# Design review: a nanobody against streptococcal GbpB/SagA

The target was the Streptococcus secreted antigen GbpB/SagA (peptidoglycan hydrolase, PcsB protein).

Target sequence: MLLNFKLFSQKDTPWAGDWWGDAASWGANAARDGFRTGTTPEVGAIISWNDGALGHVAYVTAVNEEGQIQVLEANYRGQQWVDNFRDWFNPMDTIGEITYIYNN

Starting nanobody, numbered sequentially along the chain: EVQLVESGGGLVQTGDSLRLSCAASGSTVSLNTVAWFRQAPGKQRELVARVLSDGTINYADFAKVRFTISRDTAKQTVYLQMSSLRPEDTAVYYCAVSEDGVTYWGQGTQVTVSS

Backbone model:
Amino acid sequence: MLLNFKLFSQKDTPWAGDWWGDAASWGANAARDGFRTGTTPEVGAIISWNDGALGHVAYVTAVNEEGQIQVLEANYRGQQWVDNFRDWFNPMDTIGEITYIYNN
Amino acid sequence: EVQLVESGGGLVQTGDSLRLSCAASGSTVSLNTVAWFRQAPGKQRELVARVLSDGTINYADFAKVRFTISRDTAKQTVYLQMSSLRPEDTAVYYCAVSEDGVTYWGQGTQVTVSS
Repeated sequence: MLLNFKLFSQKDTPWAGDWWGDAASWGANAARDGFRTGTTPEVGAIISWNDGALGHVAYVTAVNEEGQIQVLEANYRGQQWVDNFRDWFNPMDTIGEITYIYNN
Repeated sequence: EVQLVESGGGLVQTGDSLRLSCAASGSTVSLNTVAWFRQAPGKQRELVARVLSDGTINYADFAKVRFTISRDTAKQTVYLQMSSLRPEDTAVYYCAVSEDGVTYWGQGTQVTVSS
């Protein structure tokens, strides 16, 4: 699971830490390392959801004015490769919490 | 596809207790991020209680003392134990589960608390 995203992260997000842990913890760990974090979607950011068993992360490739995003992600519903599985979707559809990690 | 079905609602009197159940079926989903919401007539849906992936539990102020959220992953079931019920607790209660930035909702169970 994390291996596929690490391969994706090295390509598009070489700045992301290898030791940021479970996907749900990436926001807090990135902020501790001095990265900007927030709740506003931005192309080139990593989004982290604090939901499911270990959380979920994705790389934001597009944002529109309706608050939808497109992402590259792995492990979406068991898919073990990186792709744009969802096209445009609402990232706020979670009980959990969302954090964006910006490339400094 | 994940389906959530609530049960255990009904008509009760002020001061009664009631246990709501939410059974997950249709496909495997983790019950690590779950919640109960409620919606009274003419009001917006509001959080009652949630469990986050790290085990943190949050309760709305009205629920902190009287309600307990729990789950049984072996049975794929989420519970809401409600005690000391009041007429203002009258609402449709919904369970919800989130995974990978997607939330699944049940259809709700009615709880009516009479004076």

Every structure and binding outcome here was predicted, and none was measured.

## Trial 1

The mutation was serine 98 to lysine, in CDR3. Ser98 lay against the target's Asp51, Thr94 and Ile95 and hydrogen-bonded to the backbones of Gly52 and Ile95. The variant was predicted to associate far less readily than the reference, the starting design, and was dropped. It could not be placed reliably, so crowding by the long lysine was only a plausible explanation.

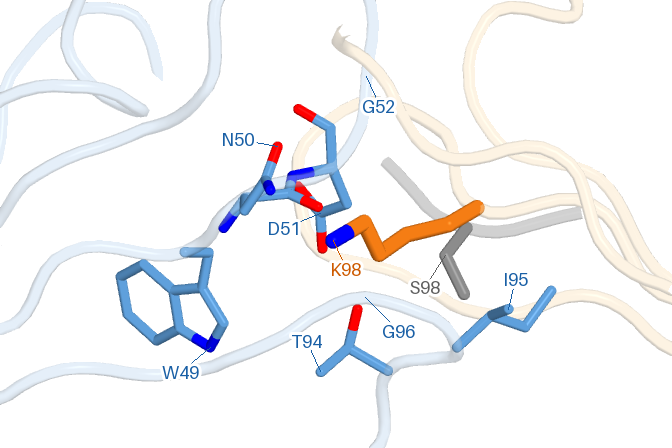
Serine 98 (gray) to lysine (orange), laid onto the earlier pose, with target residues including Asp51, Gly52 and Ile95 in blue. Here and below, any dashes link polar atoms that lie close in one sampled model; the discussion ignores those that don't recur across predictions.

## Trial 2

Leucine 52 to threonine altered a CDR2 residue that only grazed the target's Ile95 and Gly96. Applied to the reference, it disfavored predicted binding and was not kept. Thr52 brushed target Asn50 and Gly96, while binder Ser98 lost its backbone hydrogen bond with target Gly52, which may have caused the decline.

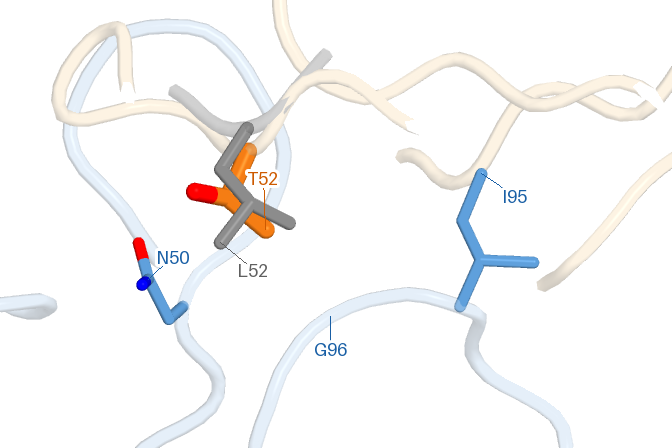
Leucine 52 to threonine, beside target Asn50, Ile95 and Gly96.

## Trial 3

Leucine 52 to methionine changed the same lightly engaged residue. The predicted effect on binding was neutral, and leucine stayed. The flexible methionine settled against target Gly96 and Glu97, but the closer contact brought no evident benefit.

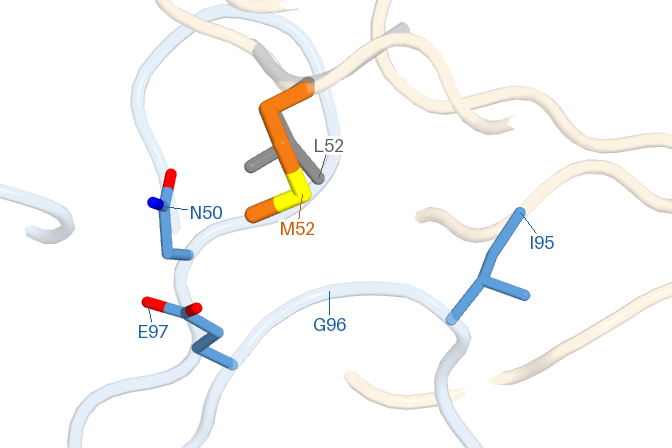
Leucine 52 to methionine, beside target Ile95, Gly96 and Glu97.

## Trial 4

Two CDR3 mutations came together: glutamate 99 to serine and valine 102 to aspartate. Glu99 had rested on target Gly52, and Val102 had shared a backbone hydrogen bond with target Asp93. The pair had essentially no effect on modelled binding and was not kept.

Ser99 only skimmed target Asp51 and Gly52. Asp102 hydrogen-bonded to target Tyr76 and formed salt bridges with Arg77 and Arg86, and binder Asp100 bonded to the Arg77 backbone. Lost contacts and the cost of stripping water from charges may have offset these gains.

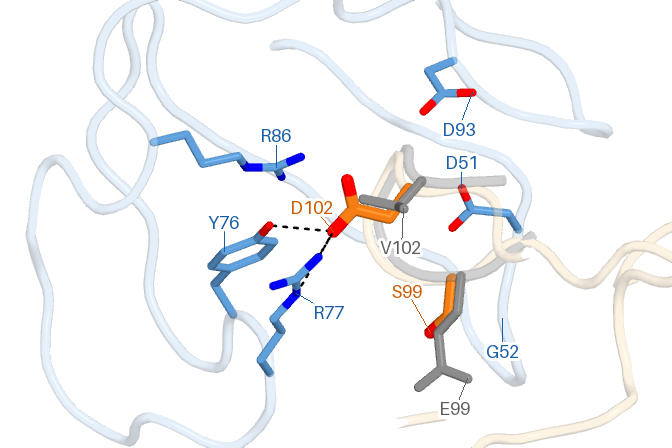
Glutamate 99 to serine and valine 102 to aspartate, with target Gly52, Tyr76, Arg77 and Arg86.

## Trial 5

Glycine 101 to histidine added a CDR3 side chain where the backbone had hydrogen-bonded to target Asp51. The variant's predicted binding was judged better, and it became the reference.

The pose shifted, with His101 hydrogen-bonding to target Asp51 and His56 and lying against His56 and Asn75. Binder Asp100 engaged target Arg77, while CDR1 lost contacts with target Gly52 and Ala53. A ring able to both pack and hydrogen-bond probably suited this polar patch.

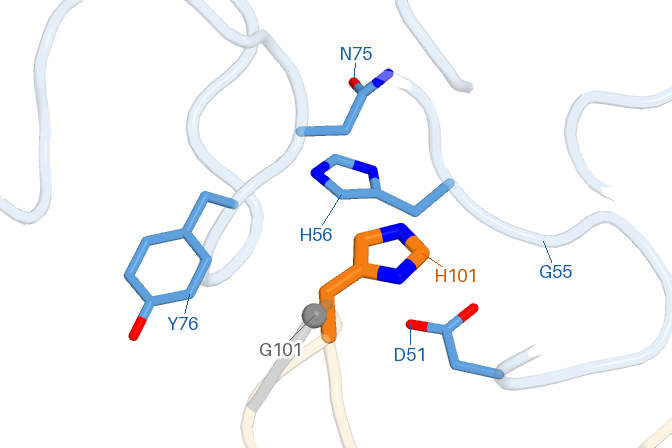
Glycine 101 to histidine, with the old binder laid onto the new pose, near target Asp51, His56 and Asn75.

## Trial 6

Threonine 33 to valine in CDR1 was paired with tyrosine 104 to leucine in CDR3. Thr33 had contacted target Ile95, and Tyr104 had just reached target Arg77. Predicted affinity went down, and neither mutation was kept. Val33 still met Ile95, whereas Leu104 had no consistent partner. Each mutation removed a hydroxyl, but their effects could not be separated.

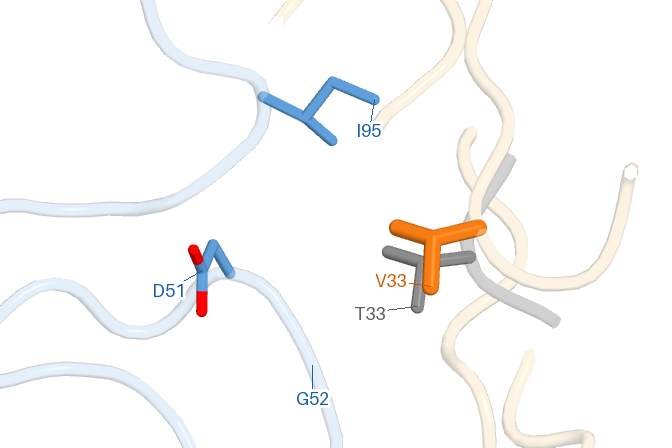
Threonine 33 to valine, near target Asp51, Gly52 and Ile95.

## Trial 7

Arginine 50 to histidine shortened a CDR2 residue that lay against target Ile95 and hydrogen-bonded to its backbone. The variant was expected to associate less readily than the reference and was set aside. His50 kept the packing but not the hydrogen bond, which probably mattered in this arrangement.

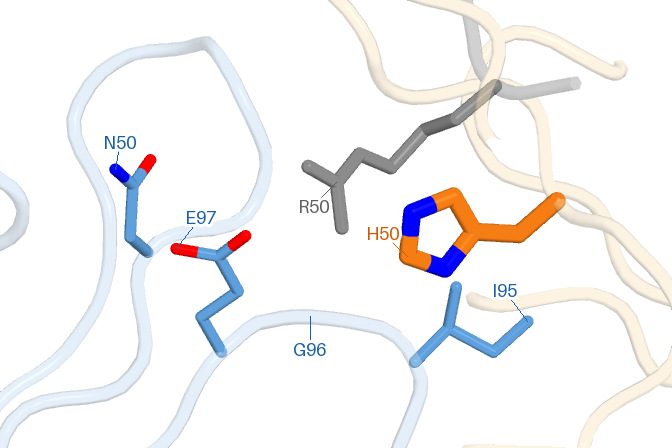
Arginine 50 to histidine, near target Ile95, Gly96 and Glu97.

## Trial 8

Histidine 101 to tyrosine replaced the ring that hydrogen-bonded to target Asp51 and His56. On the reference, this disfavored computed binding, so histidine stayed. Tyr101 still lay against target His56 and Asn75, but traded both bonds for one to the Gly55 backbone. The larger ring apparently matched the site less well.

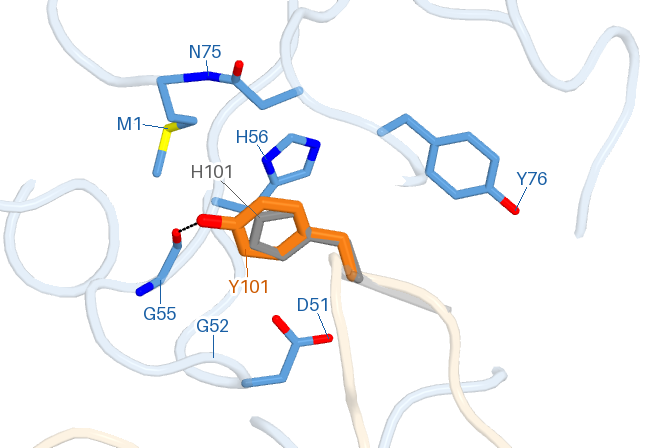
Histidine 101 to tyrosine, among target Asp51, Gly55, His56 and Asn75.

## Trial 9

Threonine 33 to proline changed the CDR1 residue resting on target Ile95. The binding prediction was favorable, and this variant, with Pro33 and His101, became the reference.

Pro33 contacted both Asp51 and Ile95 of the target. The framework engaged target Asp93, through packing by Phe37 and a salt bridge from Arg45. Binder Arg50 moved its hydrogen bond from the backbone of target Ile95 to that of Gly96, and binder Ala96 left Ile95. Proline's rigid ring may have shaped CDR1 so that the framework could settle closer.

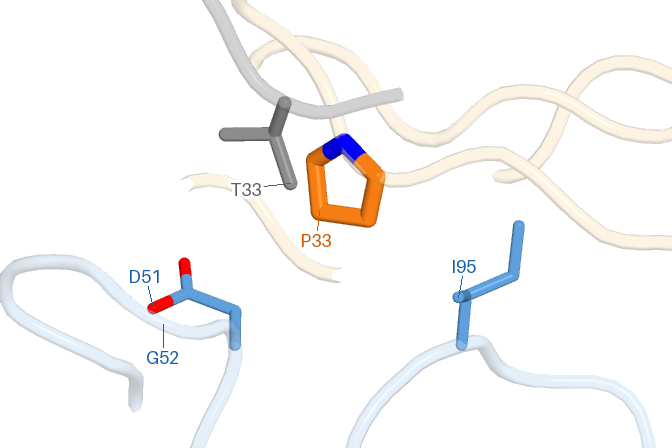
Threonine 33 to proline, near target Asp51, Gly52 and Ile95.

## Trial 10

Arginine 50 to histidine recurred, now with Arg50 spanning target Ile95, Gly96 and Glu97 and bonding to the Gly96 backbone. It had no appreciable effect on predicted binding, and arginine stayed. His50 retained only the packing against Ile95 and Gly96. The contrast with trial 7 suggested that arginine's hydrogen bond mattered less once Pro33 was present.

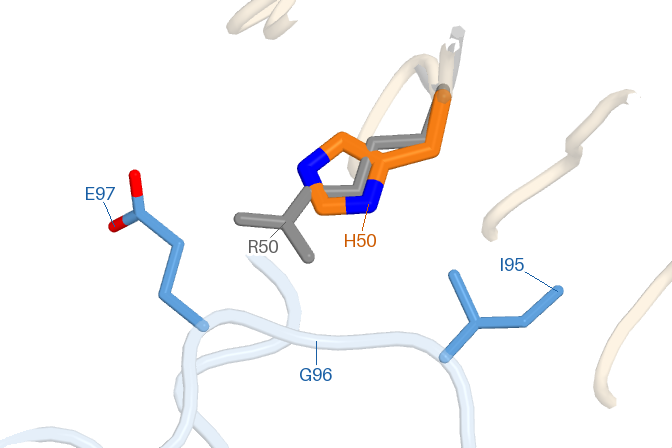
Arginine 50 to histidine, beside target Ile95, Gly96 and Glu97.

## Trial 11

Histidine 101 to glycine removed a ring that now leaned on target His56 alone. Modelled binding was judged far worse than the reference's, and the reversion was discarded. The pose shifted, the Gly101 backbone bonded to target Arg86, and both framework contacts with target Asp93 disappeared. His101 therefore seemed to help orient the whole nanobody.

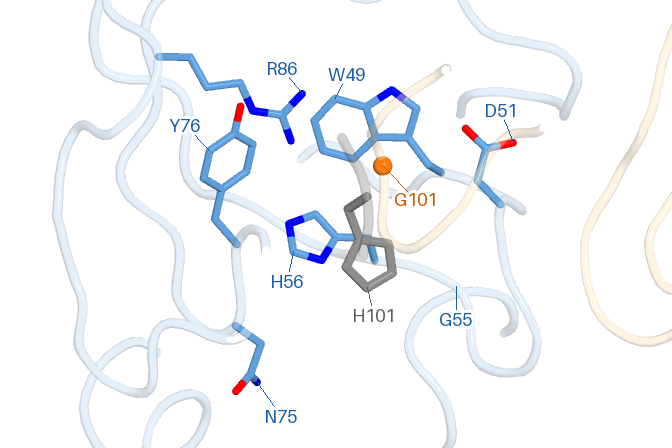
Histidine 101 to glycine, with target Asp51, His56 and Arg86.

## Trial 12

Arginine 50 to lysine preserved the charge of the residue covering target Ile95, Gly96 and Glu97. Predicted affinity fell sharply, and the reference stood. Lys50 made only glancing contact with Ile95 and Gly96. Since histidine had been tolerated on this reference, a flat group able to pack probably counted for more than positive charge.

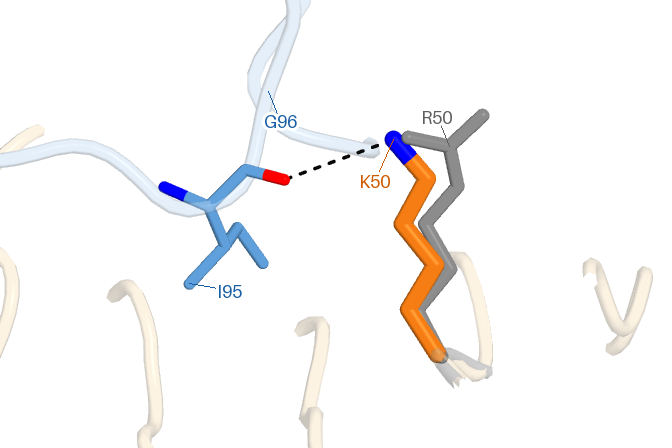
Arginine 50 to lysine, with the old binder laid onto the new pose, beside target Ile95 and Gly96.

## Trial 13

Histidine 101 to proline replaced CDR3's contact with target His56. The variant was predicted to associate far less readily and was rejected. Pro101 met target His56 and Tyr76, but binder Asp100 came close to the like-charged target Asp51. CDR2 also lost contacts with target Gly52, as did Phe37 with target Asp93. Proline may have bent the loop unfavorably.

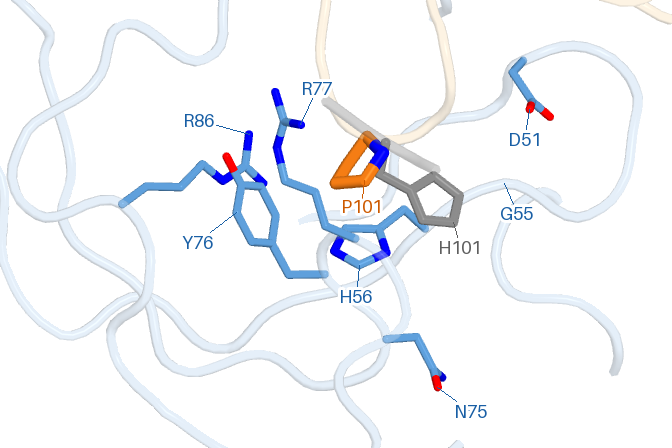
Histidine 101 to proline, among target Asp51, His56 and Tyr76.

## Trial 14

Serine 53 to isoleucine altered a CDR2 residue that hydrogen-bonded to the target's Asp51 backbone and sat against Gly52. Applied to the reference, it strongly disfavored predicted binding and was dropped. Ile53 instead bonded backbone to backbone with target Gly52 and rested on Ala53. Binder Pro33 lost target Ile95, and the framework lost target Asp93. A bulky side chain without a hydroxyl probably fitted this loop poorly.

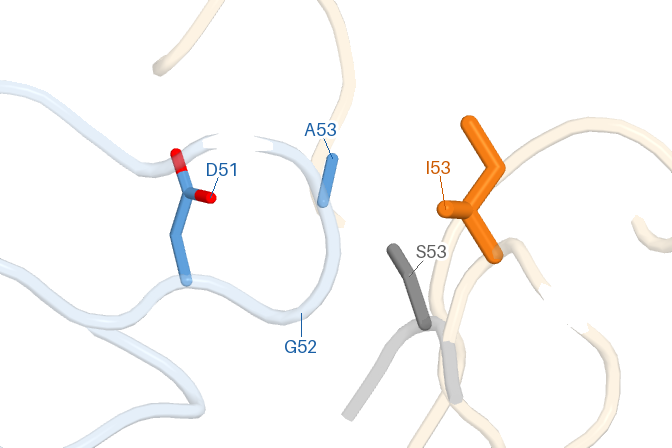
Serine 53 to isoleucine, beside target Asp51, Gly52 and Ala53.

## Trial 15

Arginine 50 to histidine was combined with valine 102 to alanine. Arg50 had covered target Ile95 through Glu97, and Val102 had lain against target Tyr76 and Arg77. The computed effect on binding was favorable, and both mutations entered the reference.

His50 contacted Ile95 and Gly96, and Ala102 kept valine's partners. Because His50 alone had been neutral in trial 10, the gain pointed to Ala102, at least alongside His50. The smaller side chain may have fitted more easily, though the contacts did not show why.

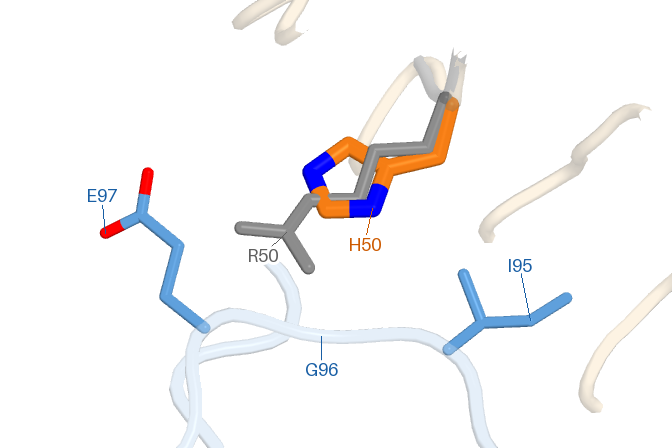
Arginine 50 to histidine, with target Ile95, Gly96 and Glu97.

## Trial 16

Leucine 52 to methionine recurred, with Leu52 now seated against target Asp51 and Glu97. It greatly weakened predicted binding and was not kept. Met52 held only Asp51, binder Asn58 lost its hydrogen bond to Glu97, and binder Pro33 lost Asp51. Leucine was more engaged than in trial 3, so its branched shape had probably become important.

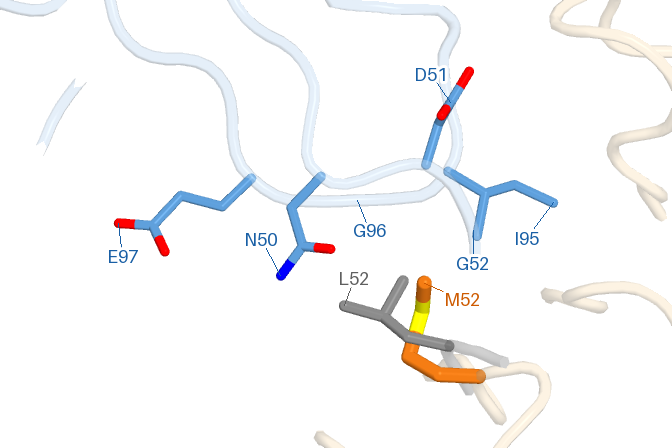
Leucine 52 to methionine, among target Asp51, Ile95 and Glu97.

## Trial 17

Serine 98 to glycine removed a CDR3 side chain resting on target Ile95. The variant's computed binding was judged far worse, and serine stayed. Gly98 scarcely reached Ile95, and binder Pro33 lost target Asp51, although binder Gln44 gained a bond to the target's Glu66 backbone. Lost packing and a looser loop were the likely causes.

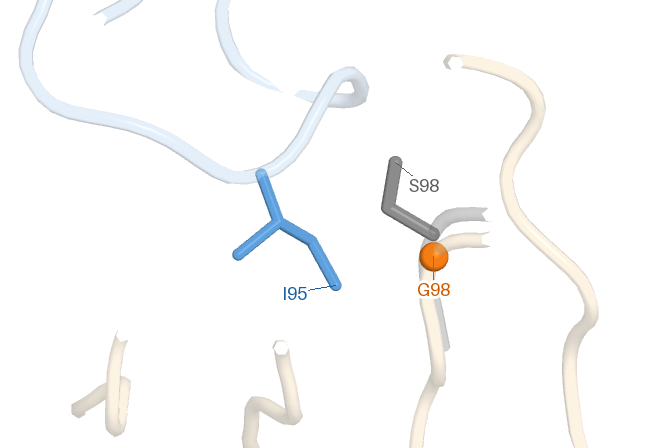
Serine 98 to glycine, beside target Ile95.

## The resulting design and the target's preferences

The best design came from trial 15 and carried Pro33, His50, His101 and Ala102. It was predicted to bind far better than the starting nanobody, with a confidently modelled interface.

Final sequence: EVQLVESGGGLVQTGDSLRLSCAASGSTVSLNPVAWFRQAPGKQRELVAHVLSDGTINYADFAKVRFTISRDTAKQTVYLQMSSLRPEDTAVYYCAVSEDHATYWGQGTQVTVSS

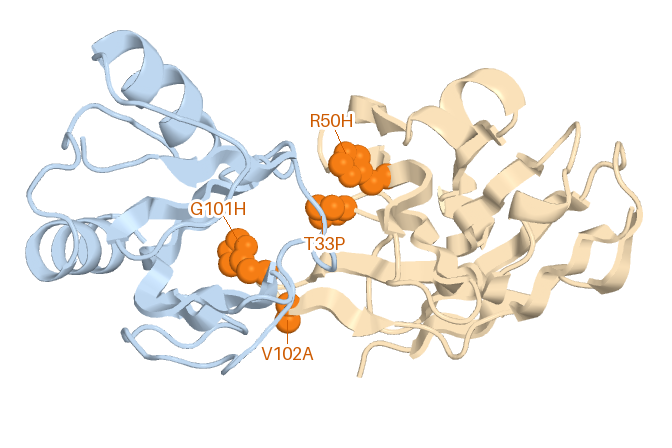
The whole final complex, with the target pale blue, the binder pale orange and the side chains that differ from the start as orange spheres.

The predictions favored surrounding target Ile95 with compact binder residues: Pro33, Ala35, His50, Ser98 and Thr103. In CDR2, Ser53 and Asp54 held the backbone of target Asp51 and Gly52, while Leu52 and Asn58 met target Glu97. In CDR3, His101 lay on target His56, and Asp100, Ala102 and Tyr104 gathered around target Arg77. Framework Phe37, Arg45 and Trp105 engaged target Asp93. Several of these positions were never varied, so their roles rested on modelled contacts alone.

Among the binder residues tried, the predictions favored rigid proline at 33, flat histidine or arginine at 50, branched leucine at 52, small polar serines at 53 and 98, histidine at 101 and, alongside His50, small alanine at 102. They disfavored lysine at 50 or 98, threonine or (in the later interface) methionine at 52, isoleucine at 53, glycine at 98, and tyrosine, glycine or proline at 101. Extra salt bridges did not guarantee a predicted gain, and a mutation's effect could change once the interface around it had moved.